Reshaping a two-helix minibinder against the PxpB subunit of 5-oxoprolinase

The target is PxpB, a subunit of the bacterial enzyme 5-oxoprolinase, here from Bacillales; the sequence may be one domain of it.

Target sequence: MDYLFHPLGDNAVIIELGEDINLETHQKVNMVTTLFDEQPFEWMIEYVPAFTTVTVFYDPLKISDFSSHTLPYDYVCGQLKPLLESLKIGEFSSERIVEIPVCYGGELGPDLEYVAEYNGLTPEEVIHIHSSGDYLVYMIGFAPGFPYIGGMSEKIATPRRESPRLKIPAGSVGIAGKQTGIYPIETPGGWQLIGRTPIKLFRPDDKSPSLLKAGDKIRFKPITIEEYKQWKEDVSDKNH

The binder is a minibinder of 76 residues.

Starting binder sequence: SRWRRWLRGLLQGLEAALALFSEDELPFTEDEFLAYIEAAARQFGPDDDPDEVDEEIARSRRRAEARWAEYDRRRR

Predicted structure:
Amino acid sequence: MDYLFHPLGDNAVIIELGEDINLETHQKVNMVTTLFDEQPFEWMIEYVPAFTTVTVFYDPLKISDFSSHTLPYDYVCGQLKPLLESLKIGEFSSERIVEIPVCYGGELGPDLEYVAEYNGLTPEEVIHIHSSGDYLVYMIGFAPGFPYIGGMSEKIATPRRESPRLKIPAGSVGIAGKQTGIYPIETPGGWQLIGRTPIKLFRPDDKSPSLLKAGDKIRFKPITIEEYKQWKEDVSDKNH
Amino acid sequence: SRWRRWLRGLLQGLEAALALFSEDELPFTEDEFLAYIEAAARQFGPDDDPDEVDEEIARSRRRAEARWAEYDRRRR
Repeated sequence: MDYLFHPLGDNAVIIELGEDINLETHQKVNMVTTLFDEQPFEWMIEYVPAFTTVTVFYDPLKISDFSSHTLPYDYVCGQLKPLLESLKIGEFSSERIVEIPVCYGGELGPDLEYVAEYNGLTPEEVIHIHSSGDYLVYMIGFAPGFPYIGGMSEKIATPRRESPRLKIPAGSVGIAGKQTGIYPIETPGGWQLIGRTPIKLFRPDDKSPSLLKAGDKIRFKPITIEEYKQWKEDVSDKNH
Repeated sequence: SRWRRWLRGLLQGLEAALALFSEDELPFTEDEFLAYIEAAARQFGPDDDPDEVDEEIARSRRRAEARWAEYDRRRR
């Protein structure tokens, strides 16, 4: 596996796994994070995956080989090299497609008409383009991480709002520039809101709090307001 | 414990993203990222120690602002 190391301060290393945001780089990031989850080093405090990197934080005081006169950074890199070189990148192996129901427009998507007007489209055309896309989750920060999603058509690209909203509900689906995303928690923000999903993306008390994970593919499924309300009731009922 | 790790993870992800991507490739502005930190800390931080939550928010904001200032200098 191709990689580069960059120091970050005196207690971390950035592992660069690619120059571009693409499926191959995403696979490399996912493989490395899986490895660290399965075989953590004694000296490793934590790691943080990002678009094309994994940053590893380490405790220099727990590095037992200081007697070799090796700087902690160099020791950590020496420990990581054989692991990274032993990893074989496979074919694209993500088979999971997560279907996200979205009620577009109305109170749940108050900026849908603006997005349509900005791009010279009807609201129905925006919904069609957005919901017909094939999306990839490049990464999710450690929960409650915002999902970084790629694959949105430039035909619906729309600048952020000039005046951010103070309170965007969890599940809100938006567009900002060339990006689309889903707010996993309630937060202020400036994305153009085109709809809302009734599915909870983040459940802090679950063993696996984040619904989405790196490598997931997303498809948005338009639903009616009646279906949205039914989904909310079914989720809260927890029959299954 | 878990909530501090979540905030640390967000900051570490920001540092890596700012090292690799141009401003128009980032999913949020500086202000949006700072608001997200605060929202996460207030929703998931301990109810019985609001001063510690406020202190962690302030530390996290200062670290993020410093990284963004460095990023802005580079792209000018």

Both the structures and the binding effects described here are plausible, but they are computed predictions, not measurements.

The modelled site was largely greasy and rich in proline. Target loops supplied Phe142 to Pro147, Pro184 to Trp191, Phe202 and Pro204, and strands added Pro49, Tyr148 and others. Polar features lay among them: Arg160 offered a positive charge, Glu46 and Asp37 negative ones, and the loop backbone offered hydrogen-bonding groups. The binder met this surface with two helices and the loop joining them. On helix 1, Trp6 packed against the target's Ala143, Pro144, Phe202 and Pro204. In the loop, Pro27 lay on the target's Tyr148 and Trp191. On helix 2, Glu32 formed a salt bridge with the target's Arg160, while Phe44 packed among Pro144, Ile185, Phe202 and Pro204. Each design below was compared with the parent, meaning the best design up to that point.

The first mutation was Ala39Ser, in helix 2. In the starting design, Ala39 rested its small methyl group on the target's Thr187. The serine design was predicted to bind better, and it became the parent. Ser39 kept the packing on Thr187 and added a hydrogen bond to it. A likely reason is that a small hydroxyl can pair with threonine where a methyl cannot.

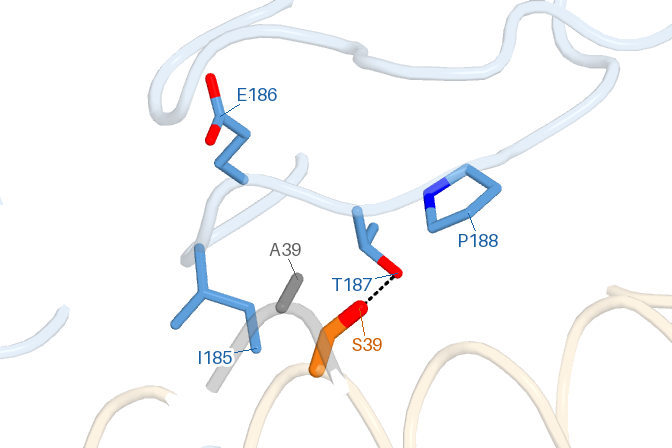
Ala39Ser, with the old side chain in gray, the new one in orange and the target's Ile185, Glu186, Thr187 and Pro188 in blue. The close-ups each come from a single predicted structure, whose polar contacts are dashed; the text goes by what most predictions agree on, which may be fewer bonds.

Glu15Arg changed a position in helix 1, where the parent's Glu15 packed against the target's Phe51. It replaced a negative charge with a positive one on a longer side chain. This design was predicted to bind far worse, and the parent stayed. No reliable placement of the mutant emerged, so there were no new contacts to read. The charge reversal may have mattered, but one contact with Phe51 does not explain so large a loss.

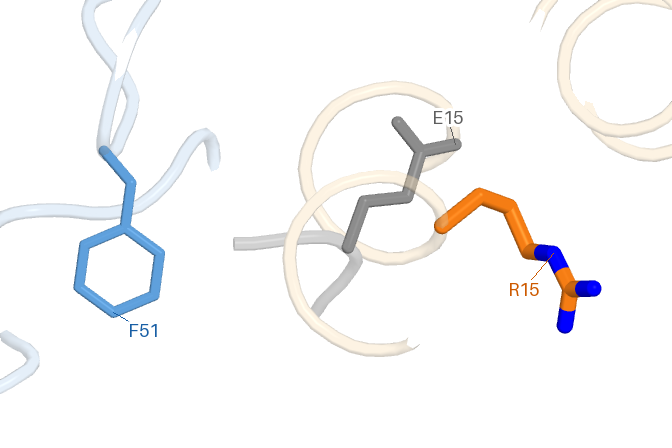
Glu15Arg, shown with the target's Phe51.

Ala40Gly removed a methyl group from helix 2. In the parent, Ala40 packed on the target's Pro144. The mutation was expected to reduce affinity and was not kept. Gly40 made only a marginal contact with the target's Ile185, and the binder's Trp6 lost its packing on Pro204. The loss of greasy surface probably contributed, since glycine has no side chain to offer a proline.

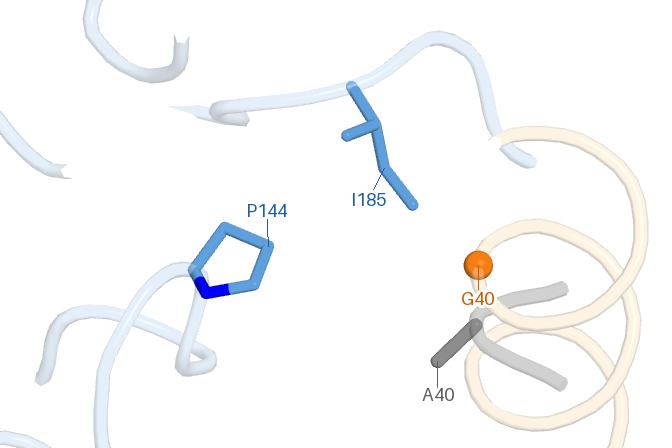
Ala40Gly, shown with the target's Pro144 and Ile185.

Gln12Ile, in helix 1, put a branched greasy side chain in place of a polar one. The parent's Gln12 packed on the target's Pro49. Predicted affinity was essentially unchanged, so the parent was retained. Ile12 still touched Pro49 and also reached the target's Ala50 and Phe142. The extra greasy contact may have been offset by the loss of a polar group, though the contacts alone do not show this.

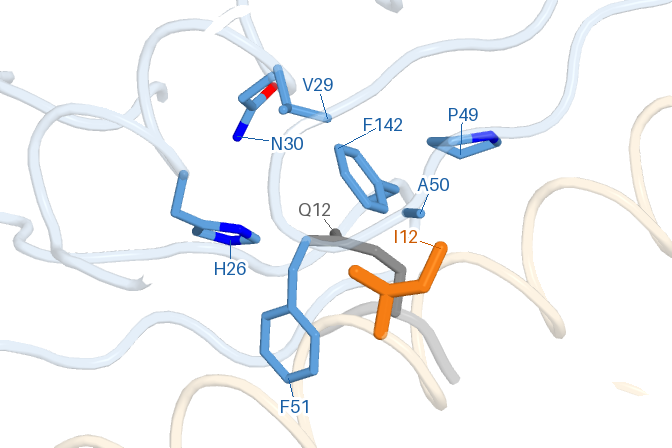
Gln12Ile, shown with the target's His26, Val29, Asn30, Pro49, Ala50, Phe51 and Phe142.

Two mutations then came together: Pro27Leu in the loop and Ala40Val in helix 2. The parent's Pro27 packed on the target's Phe146, Tyr148 and Trp191, and its backbone hydrogen-bonded to Arg160 and Trp191. Ala40 sat on Pro144. The pair was predicted to bind better and became the new parent. Leu27 kept all of those contacts and added the target's Gln179; Val40 stayed on Pro144, and the binder's Ala17 gained packing on Tyr148. Both new side chains offer more greasy surface, which suits this site, but the gain cannot be assigned to either one.

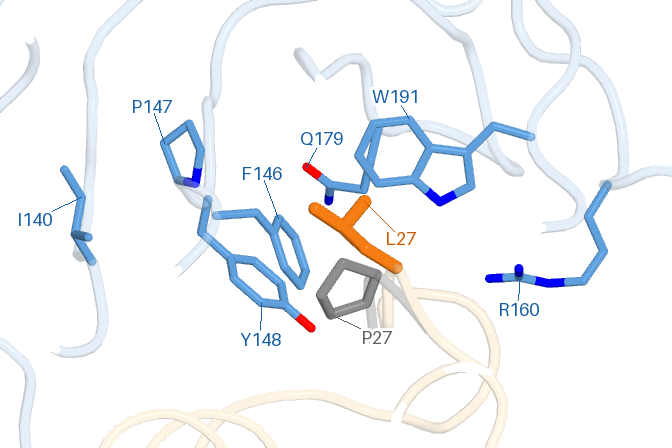
Pro27Leu, shown with the target's Ile140, Phe146, Pro147, Tyr148, Arg160, Gln179 and Trp191.

Glu15Arg returned, this time with Leu20Ile, also in helix 1. In the new parent, Glu15 only grazed the target's Phe51, while Leu20 packed on Asn22 and Leu23. The double mutant was predicted to bind about as well as the parent, which was kept. Arg15 now hydrogen-bonded to the target's Asn11 and packed on Phe57, Ile20 made only faint contact with Ala50, Thr53 and Thr55, and Ala17 lost Tyr148. These different partners suggest that helix 1 had settled differently on the target. Why arginine was tolerated here is unclear, because both its partner mutation and the parent differed from the earlier attempt.

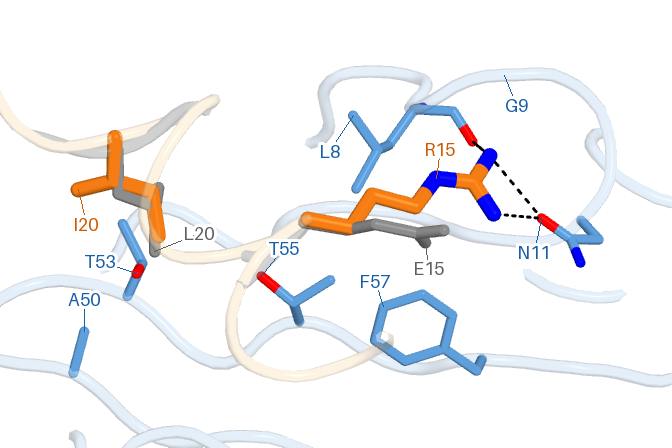
Glu15Arg and Leu20Ile, with the old binder laid onto the new pose and the target's Leu8, Gly9, Asn11, Ala50, Thr53, Thr55 and Phe57.

Leu20Ile was also made alone. As before, the parent's Leu20 packed on the target's Asn22 and Leu23. The design was predicted to be on a par with its parent, which stayed in place. Ile20 held on to Leu23 but lost Asn22. The two side chains are equally greasy and similar in size, which probably explains the small effect.

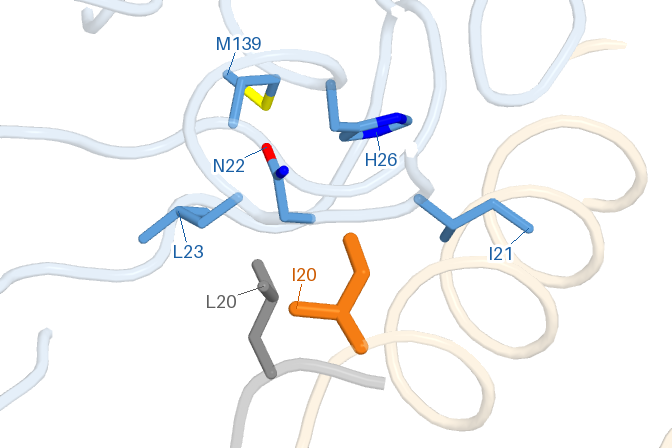
Leu20Ile, shown with the target's Ile21, Asn22, Leu23, His26 and Met139.

Arg5His lay near the start of helix 1, where the parent's Arg5 formed a salt bridge with the target's Asp37. No real change in affinity was expected, and the mutation was not carried forward. His5 gave up the salt bridge but hydrogen-bonded to the target's Tyr47 and packed against it. One polar interaction seems to have stood in for another, with an aromatic contact as compensation.

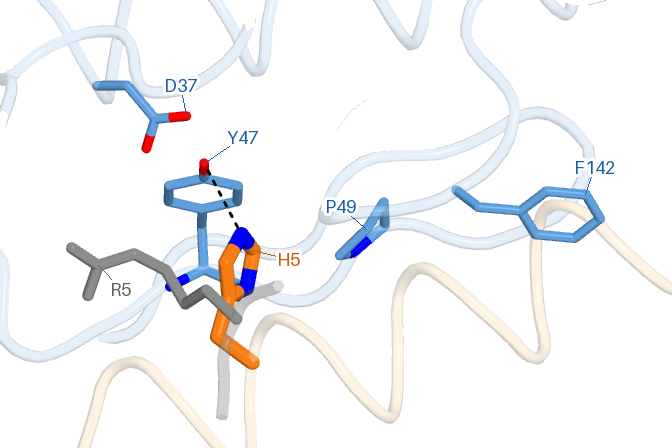
Arg5His, shown with the target's Asp37, Tyr47, Pro49 and Phe142.

Leu27Val shortened the loop side chain that packed on the target's Phe146, Tyr148, Gln179 and Trp191. The predicted affinity matched the parent's, so Leu27 remained. Val27 lost Gln179 but kept the three aromatic neighbors and both backbone hydrogen bonds; elsewhere, the binder's Arg8 gained a salt bridge with Glu46. Valine is smaller but still greasy, which may be enough for this aromatic pocket.

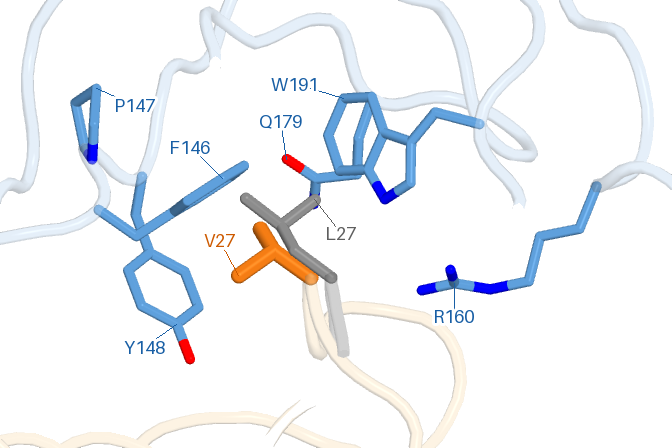
Leu27Val, shown with the target's Phe146, Pro147, Tyr148, Arg160, Gln179 and Trp191.

Leu20Lys and Gln43Met were made together. Leu20 packed on the target's Asn22 and Leu23, and the side chain of Gln43, in helix 2, hydrogen-bonded to the backbone of Glu186. The pair was predicted to bind worse, and the parent stood. Lys20 had only a slight contact with the target's Ile21, while Met43 packed on Ile185 without the hydrogen bond. Arg2 gained a salt bridge with Glu46 and Arg5 packed on Phe57, but Ala16, Ala17 and Ser39 lost packing on His26, Tyr148 and Thr187. Losing a greasy group at 20 and a polar one at 43 could each have hurt; the two were not separated.

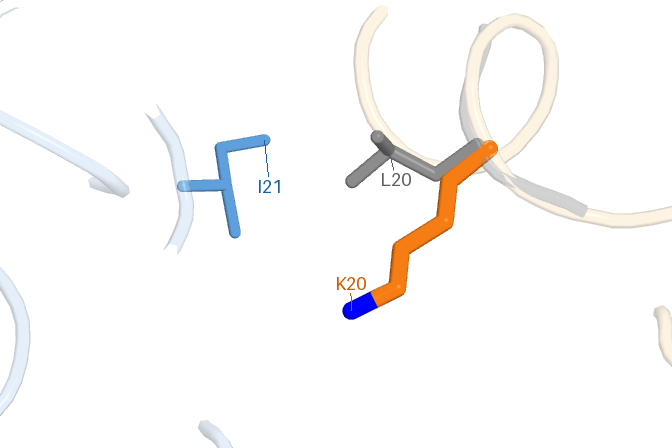
Leu20Lys, with the old binder laid onto the new pose and the target's Ile21.

Phe44Leu, in helix 2, exchanged an aromatic ring for a smaller greasy side chain. The parent's Phe44 packed on the target's Ile185, Phe202 and Pro204. The change was expected to weaken binding, and Phe44 was kept. Leu44 still met Phe202 and Pro204 but no longer reached Ile185, although the binder's Val40 picked up that residue. Leucine probably filled the space less fully than the larger ring.

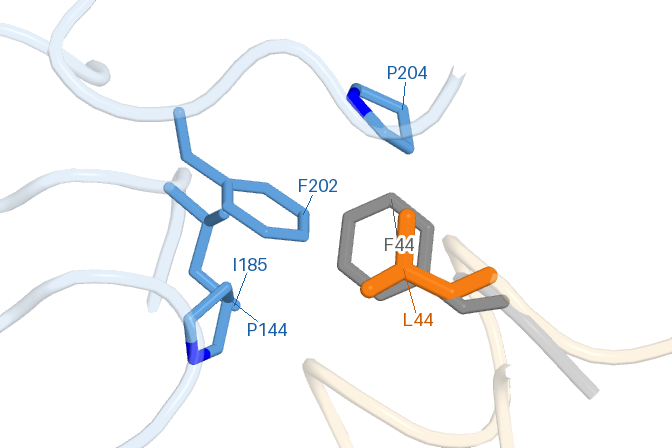
Phe44Leu, shown with the target's Pro144, Ile185, Phe202 and Pro204.

Ala16Phe placed a large ring in helix 1, where the parent's Ala16 packed on the target's His26 and Met139. It was predicted to bind neither better nor worse, and the parent was unchanged. Phe16 stayed on His26 and exchanged Met139 for Ala50 and Phe51, while Leu20 added Ile21. The site evidently had room for the ring in the model, but its added contacts brought no predicted gain, and they do not show why.

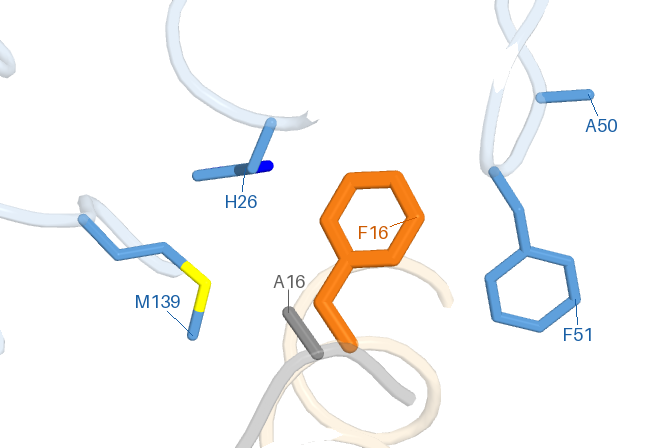
Ala16Phe, shown with the target's His26, Ala50, Phe51 and Met139.

Glu32Tyr and Ser39Asn both changed helix 2. Glu32 formed the salt bridge with the target's Arg160, packed on Gly189 and hydrogen-bonded to the backbone of Gly190, while Ser39 hydrogen-bonded to Thr187 and packed on it. Together the mutations were predicted to bind far worse and were dropped. The model gave no trustworthy pose, hence no new contacts. Tyrosine carries no negative charge to pair with Arg160, a plausible cause, but the share of Asn39 is unknown.

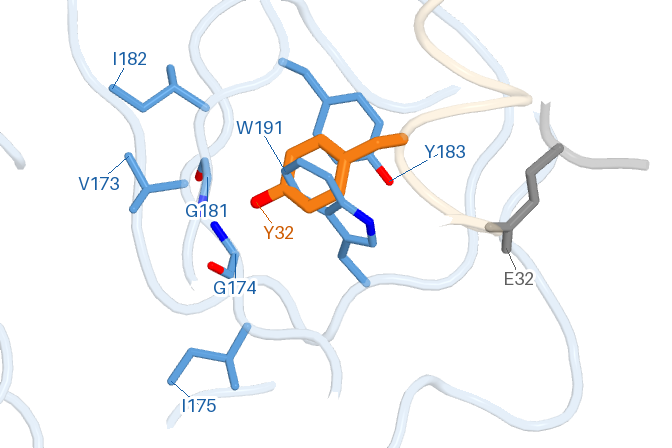
Glu32Tyr, with the variant laid onto the parent's pose and the target's Val173, Gly174, Ile175, Gly181, Ile182, Tyr183 and Trp191.

Leu27Glu put a negative charge at the loop position whose leucine packed on the target's Phe146, Tyr148, Gln179 and Trp191. The design was predicted to bind worse, leaving Leu27 in place. Glu27 packed instead on Ala176, Gly177 and Gln179, and of the two backbone hydrogen bonds only the one to Trp191 survived. A charged group is probably a poor substitute for a greasy one beside these aromatic rings.

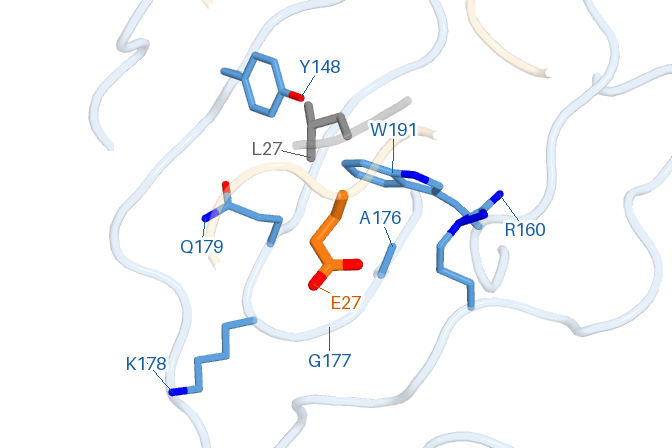
Leu27Glu, shown with the target's Tyr148, Arg160, Ala176, Gly177, Lys178, Gln179 and Trp191.

Leu26Tyr and Ser39His were made together. Leu26, in the loop, hydrogen-bonded through its backbone to the target's Arg160, and Ser39 bonded to Thr187. This design was predicted to bind far worse, and the parent stayed. Tyr26 kept the backbone bond, but His39 packed on Pro188 and lost Thr187. Thr29 lost its packing on Arg160 and Gln43 its bond to Glu186, while Glu32 gained Pro164. The bulkier histidine may have disturbed helix 2, though Tyr26 could equally be responsible.

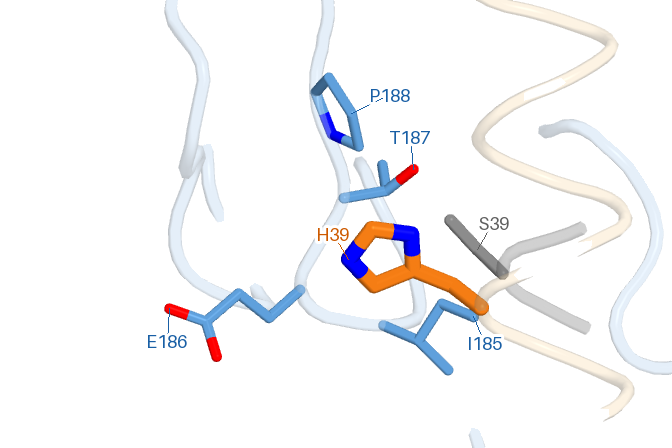
Ser39His, shown with the target's Ile185, Glu186, Thr187 and Pro188.

The best design overall was therefore the one carrying Ala39Ser, Pro27Leu and Ala40Val. It was predicted to bind far better than the starting design, with a confidently modelled interface.

Final binder sequence: SRWRRWLRGLLQGLEAALALFSEDELLFTEDEFLAYIESVARQFGPDDDPDEVDEEIARSRRRAEARWAEYDRRRR

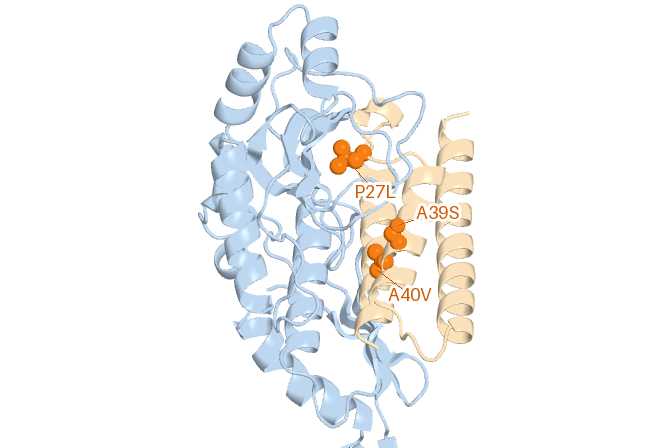
The whole final complex, with the target in pale blue, the binder in pale orange and the side chains that differ from the start as orange spheres.

The predictions favor a binder that covers this target's greasy loops while answering its few polar groups. Position 27 should be greasy: leucine and valine scored alike beside Phe146, Tyr148 and Trp191, and glutamate did worse. Position 44 favors phenylalanine over leucine against Ile185, Phe202 and Pro204. Position 40 needs at least a methyl group near Pro144; valine served in the best design, though its own contribution was never isolated. Position 39 favors a small hydroxyl facing Thr187; asparagine and histidine appeared only in poor pairs, so the case against them is tentative. Keeping glutamate at 32, opposite Arg160, and glutamine at 43, near the backbone of Glu186, also looks prudent, with the same doubt. Helix 1 seems more forgiving: positions 5, 12 and 16 each accepted a quite different side chain, and 20 accepted isoleucine, while lysine there is suspect but untested alone. Arginine at 15 is a risk, since its predicted effect depended on the surrounding design. What to avoid most clearly is a charge at 27, glycine at 40 and a smaller side chain at 44.